Tuning an antibody Fv against the UPF0251 protein PYRAB12660

The starting design was an antibody Fv modelled against the UPF0251 protein PYRAB12660 from Pyrococcus abyssi. Every structure and outcome here came from computed predictions, and no affinity was measured.

Target: MPFGWGRGRGRRRKRRMIGFLPQVRHFYPAIPPVSIRQPPIIMTYEEFEALRLVDYEGLTQEEAGKRMGVSRGTLWRALTSARKKVAQMLVEGRELIILPQGNEVVSDEE

Starting design: VH: QVQLVQSGAEVKKPGSSVKVSCKASGYTFALYLIHWVRQAPGQGLEWIGVILPEYDITAYNQKFKGRATITADKSTSTAYMELSSLRSEDTAVYYCARSGLGGGEYYRGLDVWGQGTLVTVSS VL: QIQLTQSPSSLSASVGDRVTITCSASSSVKDLYWYQQKPGKAPKAWIYKASNLHSGVPSRFSGSGSGTDYTLTISSLQPEDFATYYCQQEDILRATFGGGTKVEIK

Predicted complex (target, then binder):
Amino acid sequence: MPFGWGRGRGRRRKRRMIGFLPQVRHFYPAIPPVSIRQPPIIMTYEEFEALRLVDYEGLTQEEAGKRMGVSRGTLWRALTSARKKVAQMLVEGRELIILPQGNEVVSDEE
Amino acid sequence: QVQLVQSGAEVKKPGSSVKVSCKASGYTFALYLIHWVRQAPGQGLEWIGVILPEYDITAYNQKFKGRATITADKSTSTAYMELSSLRSEDTAVYYCARSGLGGGEYYRGLDVWGQGTLVTVSS
Amino acid sequence: QIQLTQSPSSLSASVGDRVTITCSASSSVKDLYWYQQKPGKAPKAWIYKASNLHSGVPSRFSGSGSGTDYTLTISSLQPEDFATYYCQQEDILRATFGGGTKVEIK
Repeated sequence: MPFGWGRGRGRRRKRRMIGFLPQVRHFYPAIPPVSIRQPPIIMTYEEFEALRLVDYEGLTQEEAGKRMGVSRGTLWRALTSARKKVAQMLVEGRELIILPQGNEVVSDEE
Repeated sequence: QVQLVQSGAEVKKPGSSVKVSCKASGYTFALYLIHWVRQAPGQGLEWIGVILPEYDITAYNQKFKGRATITADKSTSTAYMELSSLRSEDTAVYYCARSGLGGGEYYRGLDVWGQGTLVTVSS
Repeated sequence: QIQLTQSPSSLSASVGDRVTITCSASSSVKDLYWYQQKPGKAPKAWIYKASNLHSGVPSRFSGSGSGTDYTLTISSLQPEDFATYYCQQEDILRATFGGGTKVEIK
């Protein structure tokens, strides 16, 4: 089997394993700043899942990585990015939109 | 000035592929959606798909999934749409169009359109 | 997938007439847009989020509606308004167009 095949594809495991699809994908401030002129913050499904597994479910980064079918380093980068994006949303009063990113979730390194 | 400039008309044989380009200028390319829409002679507008270039996030009309491939090159501010396994029914004008993203009133639909690219598929 | 049905598919009208075009969605949509297209030209953005006119659109145009039923109205048709009008819904990334309504000179 080539390294890139099969893991997380065909079903959620053949790509980045996303165990929970967000039902609310668009967060908009109810009372926005006087001028919202910056684009929405984009969080990928991978970033959302990393944040959910570690910060909401309380898994270690290693456990979350295994659950998602990614290395711990890949999980760490997604989690770090997700945390920054949530902070940006709060500090800057910006929209946040959660979107799928197909090609990024295929990991060939495992 | 926001502008989308498309590649020139193409004549193709059935079974081949076409790749149409859309060069953007006058705005931050990576942060806006580029949609692809086609219009067969005498027919309405048909959405093909979309890309958000910053993340290579795409979505496709199910009718074209498997045949259409939408890509972007951020270094040249150019989006591409490739349609494979061409049939005579694919004869149409192909448009690229920009939109914002999000729910704010600053994002107002497909607000800038390219000039269109006629693709003729003849047997 | 949401289907948009425009009605009528075509109409003939005289200068000065009041014209109403409808767009019905198969299920509730968040944002609805209207485009004007003249023969041989790319569509132009016309009305956004159901009721807001794009810059340069004459005030004789108006849009209304919510949920599944939307209208575009021209209060007094002018010669430059003879065109095809398309509705479009947007769900974050995805767009769907109605079939169009051609407004012709009677």

Antibody residues are marked HC (heavy chain) or LC (light chain) and numbered sequentially along each chain; unmarked residues belong to the target.

The Fv sat on nonpolar side chains in the target's strands. In CDR-H2, HC Leu52 and HC Tyr55 rested on Ile42, HC Ile57 covered Leu99 through Gln101, and the HC Tyr55 backbone hydrogen-bonded to Gln101. In CDR-H3, HC Leu101 met Pro40, Ile42 and Ile97, while the HC Gly103 backbone bonded to Glu95. LC Leu93 leaned on Leu99. Each round was compared with the parent sequence, the best design up to that point.

Round 1. HC Y55E, in CDR-H2, lowered predicted affinity and was discarded. Tyrosine had lain against Ile42, whereas glutamate could not be placed reliably. A charged side chain was probably a poor substitute for a ring on this nonpolar surface.

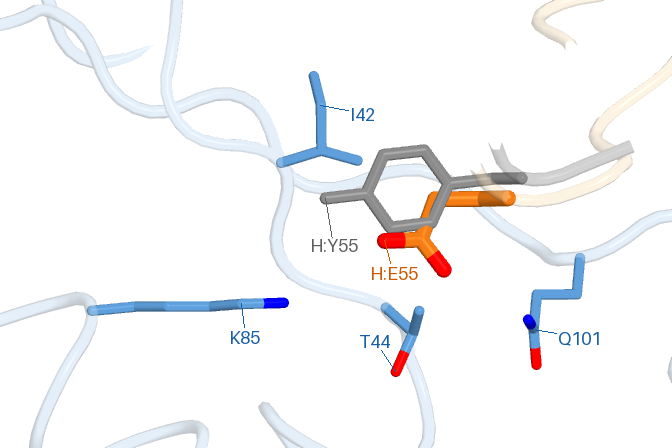
HC Y55E is shown near target Ile42, Lys85 and Gln101, with the old side chain gray, the new one orange and target residues blue. The close-ups each come from a single predicted structure, whose polar contacts are dashed; the text follows the consensus of the predictions, so the two can differ.

Round 2. With HC G103R, in CDR-H3, predicted affinity rose slightly. Arginine kept the backbone bond to Glu95 and reached His26 and Tyr28, suggesting a benefit from covering rings that glycine could not reach. Hydrogen bonds also appeared from HC Tyr55 to Lys85 and from the HC Gly104 backbone to Glu95. The change entered the parent sequence.

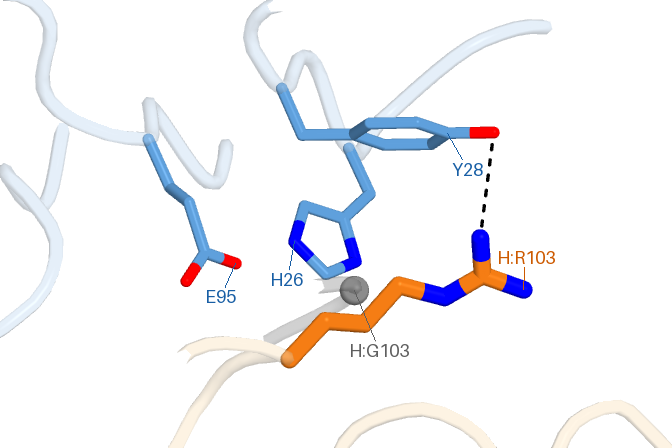
HC G103R is shown with target His26, Tyr28 and Glu95.

Round 3. LC I92L, in CDR-L3, brought a slight fall in predicted affinity and was dropped. Isoleucine had only grazed Arg25, His26, Ile97 and Leu99, and leucine grazed all but Leu99. These marginal contacts did not clearly explain the result.

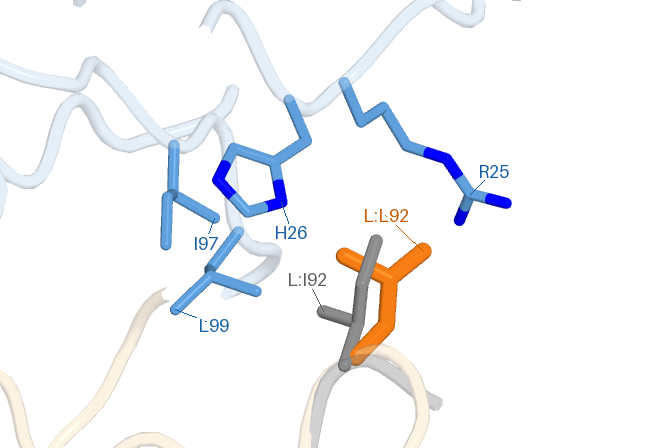
LC I92L is shown with target Arg25, His26, Ile97 and Leu99.

Round 4. HC G104Y, HC Y106R and LC A50T together raised predicted affinity slightly, and all were carried forward. In CDR-H3, HC Tyr104 spread over Tyr28, Pro29, Pro32, Ile36 and Glu95, trading glycine's bond to Glu95 for one to the Pro29 backbone. HC Arg106 only skimmed the loop where tyrosine had rested on Gln38 and Pro39. LC position 50, in CDR-L2, made no lasting contact before or after. Losses elsewhere, including the bond to Lys85, may have offset some gains, and no single change could be credited.

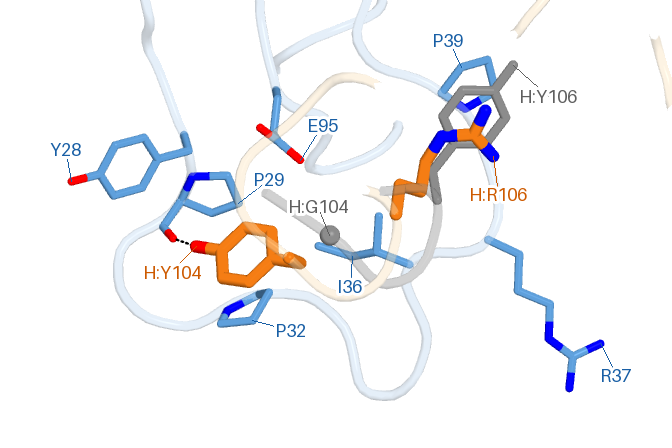
HC G104Y and HC Y106R are shown with target Tyr28, Pro29, Pro32, Ile36, Pro39 and Glu95.

Round 5. HC R103H left predicted affinity about level, so the parent sequence stood. Like arginine, histidine lay against Tyr28 and bonded through its backbone to Glu95. Arginine's length and full positive charge therefore seemed unnecessary.

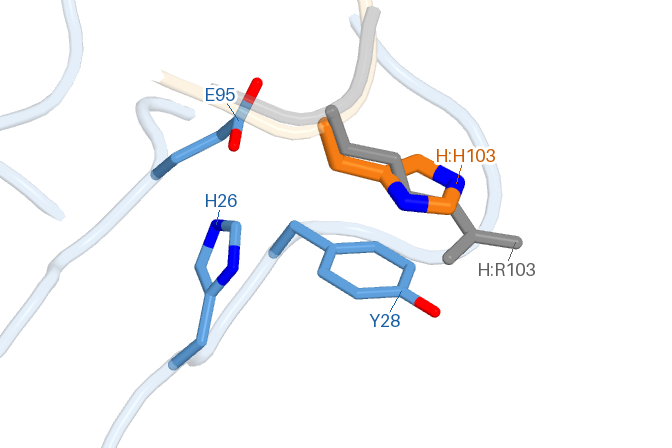
HC R103H is shown with target His26, Tyr28 and Glu95.

Round 6. After HC L31Y, in CDR-H1, predicted affinity hardly moved, and leucine was retained. Both side chains rested on Pro39, so the larger ring found no additional partner. New hydrogen bonds elsewhere, to Lys85 and the Arg37 backbone, brought no evident benefit.

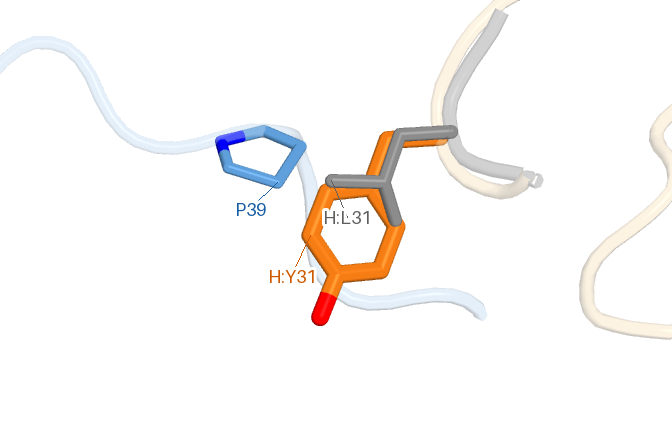
HC L31Y is shown with target Pro39.

Round 7. HC L31I, HC Y55E and LC I92L were combined, and predicted affinity fell. HC Ile31 still met Pro39, and LC Leu92 settled against Arg25. HC Glu55 touched Ile42 but lacked the backbone bond to Gln101. The latter two changes had each been unfavorable alone, making them the likelier causes. None was kept.

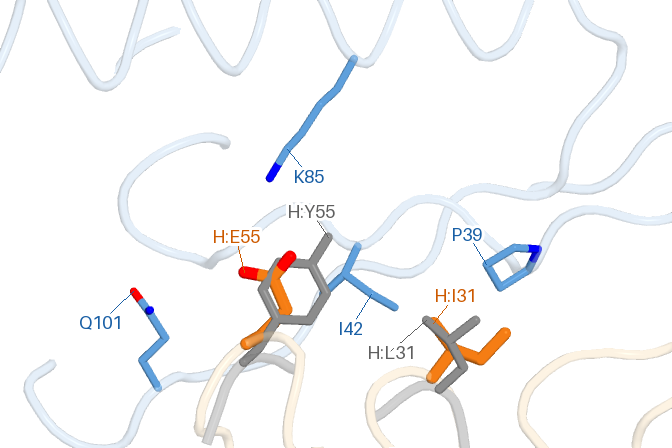
HC Y55E and HC L31I are shown with target Pro39, Ile42, Lys85 and Gln101.

Round 8. HC I57V, HC L101I and HC Y104L jointly lowered predicted affinity and were set aside. HC Val57 kept Leu99 but exchanged Gln101 for Pro100, and HC Ile101 met Pro40 as well as Ile97. HC Leu104 lost Ile36 and the bond to Pro29, while gaining a backbone bond to Glu95. Since all the new residues were nonpolar, shape may have mattered, but the contacts did not single out a cause.

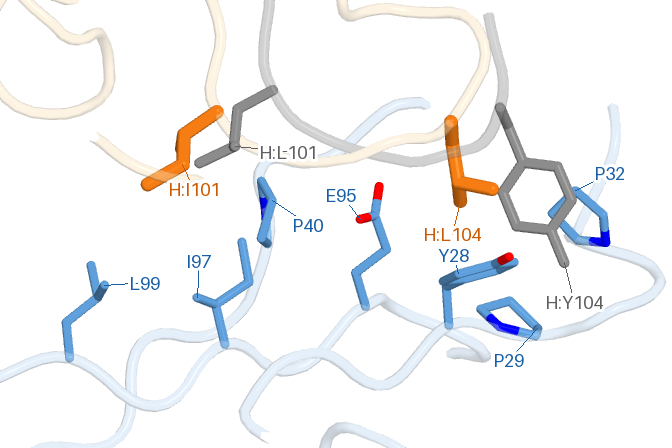
HC Y104L and HC L101I are shown with target Tyr28, Pro29, Pro32, Pro40, Glu95 and Ile97.

Round 9. With HC L52F, HC I57V and HC R103F, predicted affinity fell, leaving the parent sequence in place. HC Phe52 preserved the contact with Ile42, and HC Phe103 that with Tyr28. The shorter HC Val57 lost Leu99 and merely brushed Pro100 and Gln101, and the Fv shifted. Either added bulk or poorer coverage of Leu99 could have been responsible.

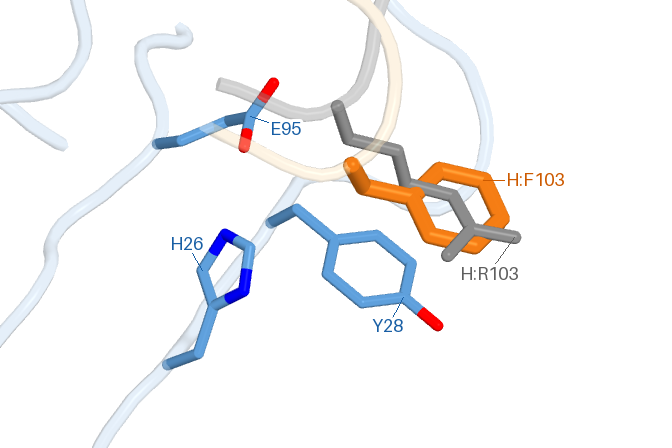
HC R103F is shown with target His26, Tyr28 and Glu95.

Round 10. HC R103L made little difference to predicted affinity and was not adopted. Leucine kept the Tyr28 contact and the backbone bond to Glu95, and also reached His26. With arginine, histidine and leucine performing alike, this position apparently needed some bulk against Tyr28 more than any particular charge.

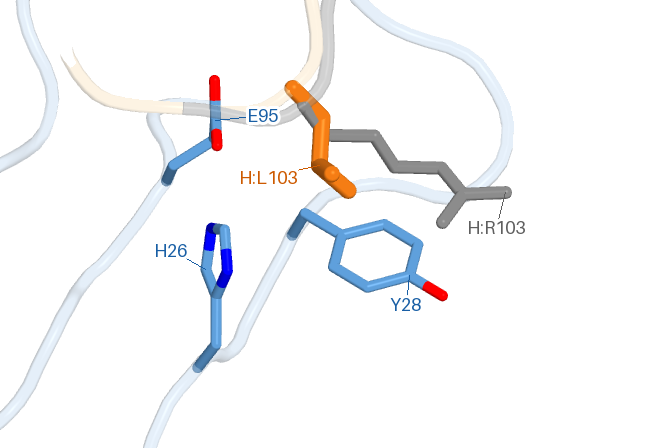
HC R103L is shown with target His26, Tyr28 and Glu95.

Round 11. Following HC Y104S, predicted affinity held roughly steady, and tyrosine stayed. Serine gave up the ring's broad contacts and its bond to Pro29, but bonded through its backbone to Glu95. Meanwhile HC Leu101 regained Pro40 and HC Arg103 regained His26, which may have compensated. A large footprint did not make a side chain essential.

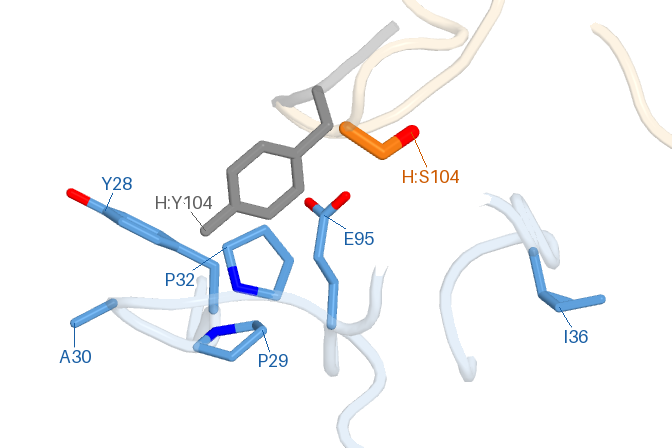
HC Y104S is shown with target Tyr28, Pro29, Pro32, Ile36 and Glu95.

Round 12. HC R106F raised predicted affinity and joined the parent sequence. Arginine had hovered at the edge of Arg37 through Pro40, whereas phenylalanine lay against Gln38, Pro39 and Pro40. Aromatic rings pair well with prolines, and removing a positive charge near Arg37 may also have helped. Elsewhere, HC Glu105 formed a backbone-to-backbone bond with Ile36, HC Tyr55 again bonded to Lys85, and HC Leu101 returned to Pro40.

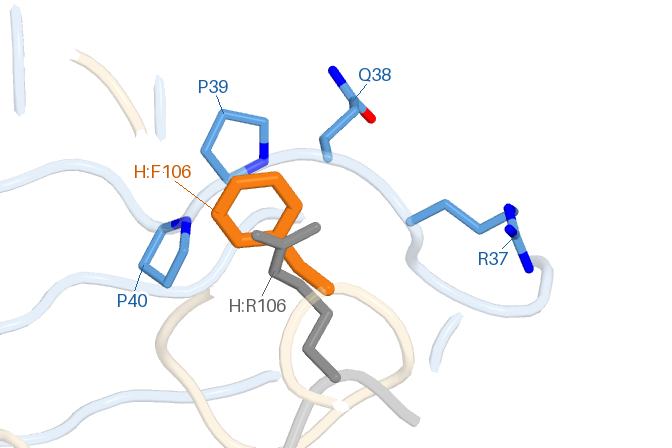
HC R106F is shown with target Arg37, Gln38, Pro39 and Pro40.

Round 13. HC Y104S, tried on the new parent sequence, left predicted affinity essentially unchanged and was not kept. In place of the ring's contacts, serine bonded to the Gln38 backbone and, through its own backbone, to Glu95. The Fv moved, and HC Glu105 lost its bond to Ile36. The small polar residue seemed to support a different but comparable fit.

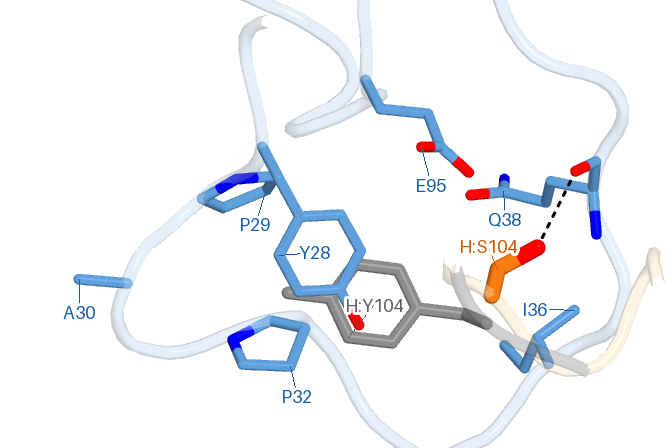
HC Y104S is shown with target Tyr28, Pro29, Ile36, Gln38 and Glu95.

Round 14. With HC I57M, predicted affinity fell sharply, and the change was rejected. Methionine touched Ile42 and Pro100 in addition to isoleucine's partners, Leu99 and Gln101. However, the Fv was displaced, HC Tyr55 lost its bonds to Lys85 and Gln101, and HC Leu101 left Pro40. The longer chain probably gained its contacts at the expense of the surrounding fit.

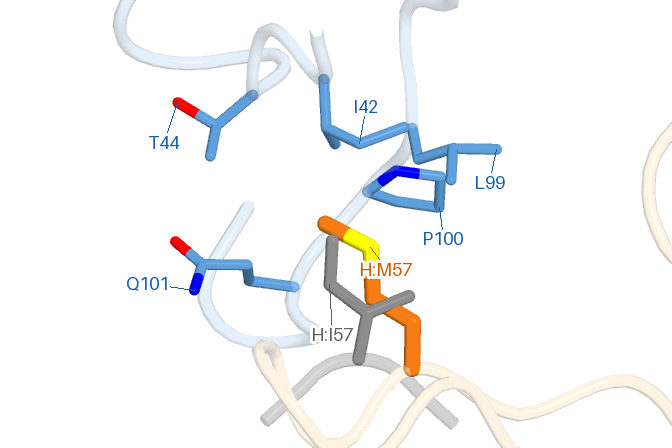
HC I57M is shown with target Ile42, Leu99, Pro100 and Gln101.

Round 15. HC R103F, HC Y104G and HC F106Y together caused a large fall in predicted affinity and were discarded. HC Phe103 covered His26 and Tyr28 but lacked the hydrogen bond that arginine made to Tyr28 in this parent. HC Gly104 offered only a backbone bond to Glu95. HC Tyr106 bonded to the backbone from Ile36 through Gln38 but left Pro40, and HC Glu105 lost its bond to Ile36. These losses may have compounded, though their shares could not be separated.

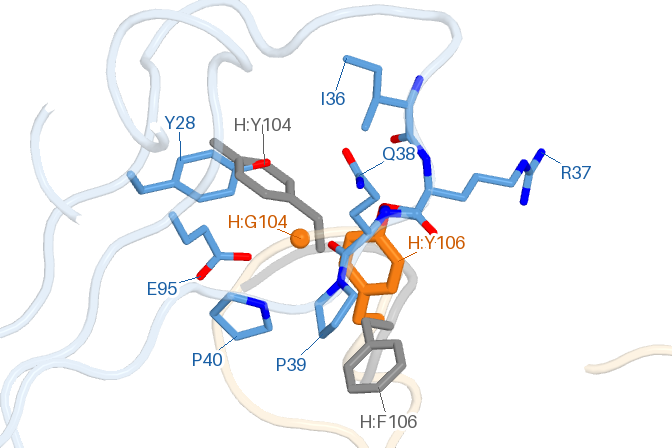
HC F106Y and HC Y104G are shown with target Tyr28, Ile36 through Pro40, and Glu95.

The best design came from round 12 and carried HC G103R, HC G104Y, HC Y106F and LC A50T relative to the start. Its predicted affinity was far higher than the starting design's, and its interface was modelled with moderate confidence.

Final design: VH: QVQLVQSGAEVKKPGSSVKVSCKASGYTFALYLIHWVRQAPGQGLEWIGVILPEYDITAYNQKFKGRATITADKSTSTAYMELSSLRSEDTAVYYCARSGLGRYEFYRGLDVWGQGTLVTVSS VL: QIQLTQSPSSLSASVGDRVTITCSASSSVKDLYWYQQKPGKAPKAWIYKTSNLHSGVPSRFSGSGSGTDYTLTISSLQPEDFATYYCQQEDILRATFGGGTKVEIK

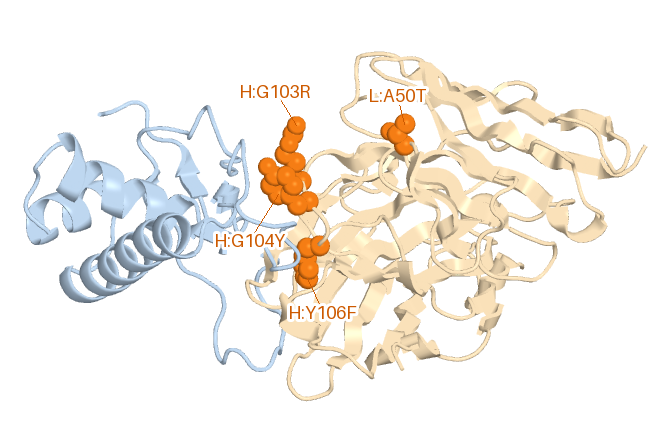
The final complex is shown with the target pale blue, the Fv pale orange and side chains that differ from the start as orange spheres.

On the target's strands, the predictions favored nonpolar cover for Ile42, Ile97 and Leu99. HC Leu52, HC Tyr55, HC Ile57, HC Leu101 and LC Leu93 supplied it, although those leucines were never varied alone. The clearest preferences were tyrosine over glutamate at HC 55 and isoleucine over methionine at HC 57. Valine at HC 57 appeared only in unfavorable combinations.

On the target's loops, they favored phenylalanine over arginine at HC 106, against Pro39 and Pro40. HC 103 benefited from a side chain that reached Tyr28, whether arginine, histidine or leucine, with its backbone bonded to Glu95. HC 104 accepted tyrosine or serine, while leucine or a return to glycine fared poorly alongside other changes. Above all, the predictions argued against negative charge at HC 55, extra length at HC 57, and new contacts that cost neighboring residues their hold on the target.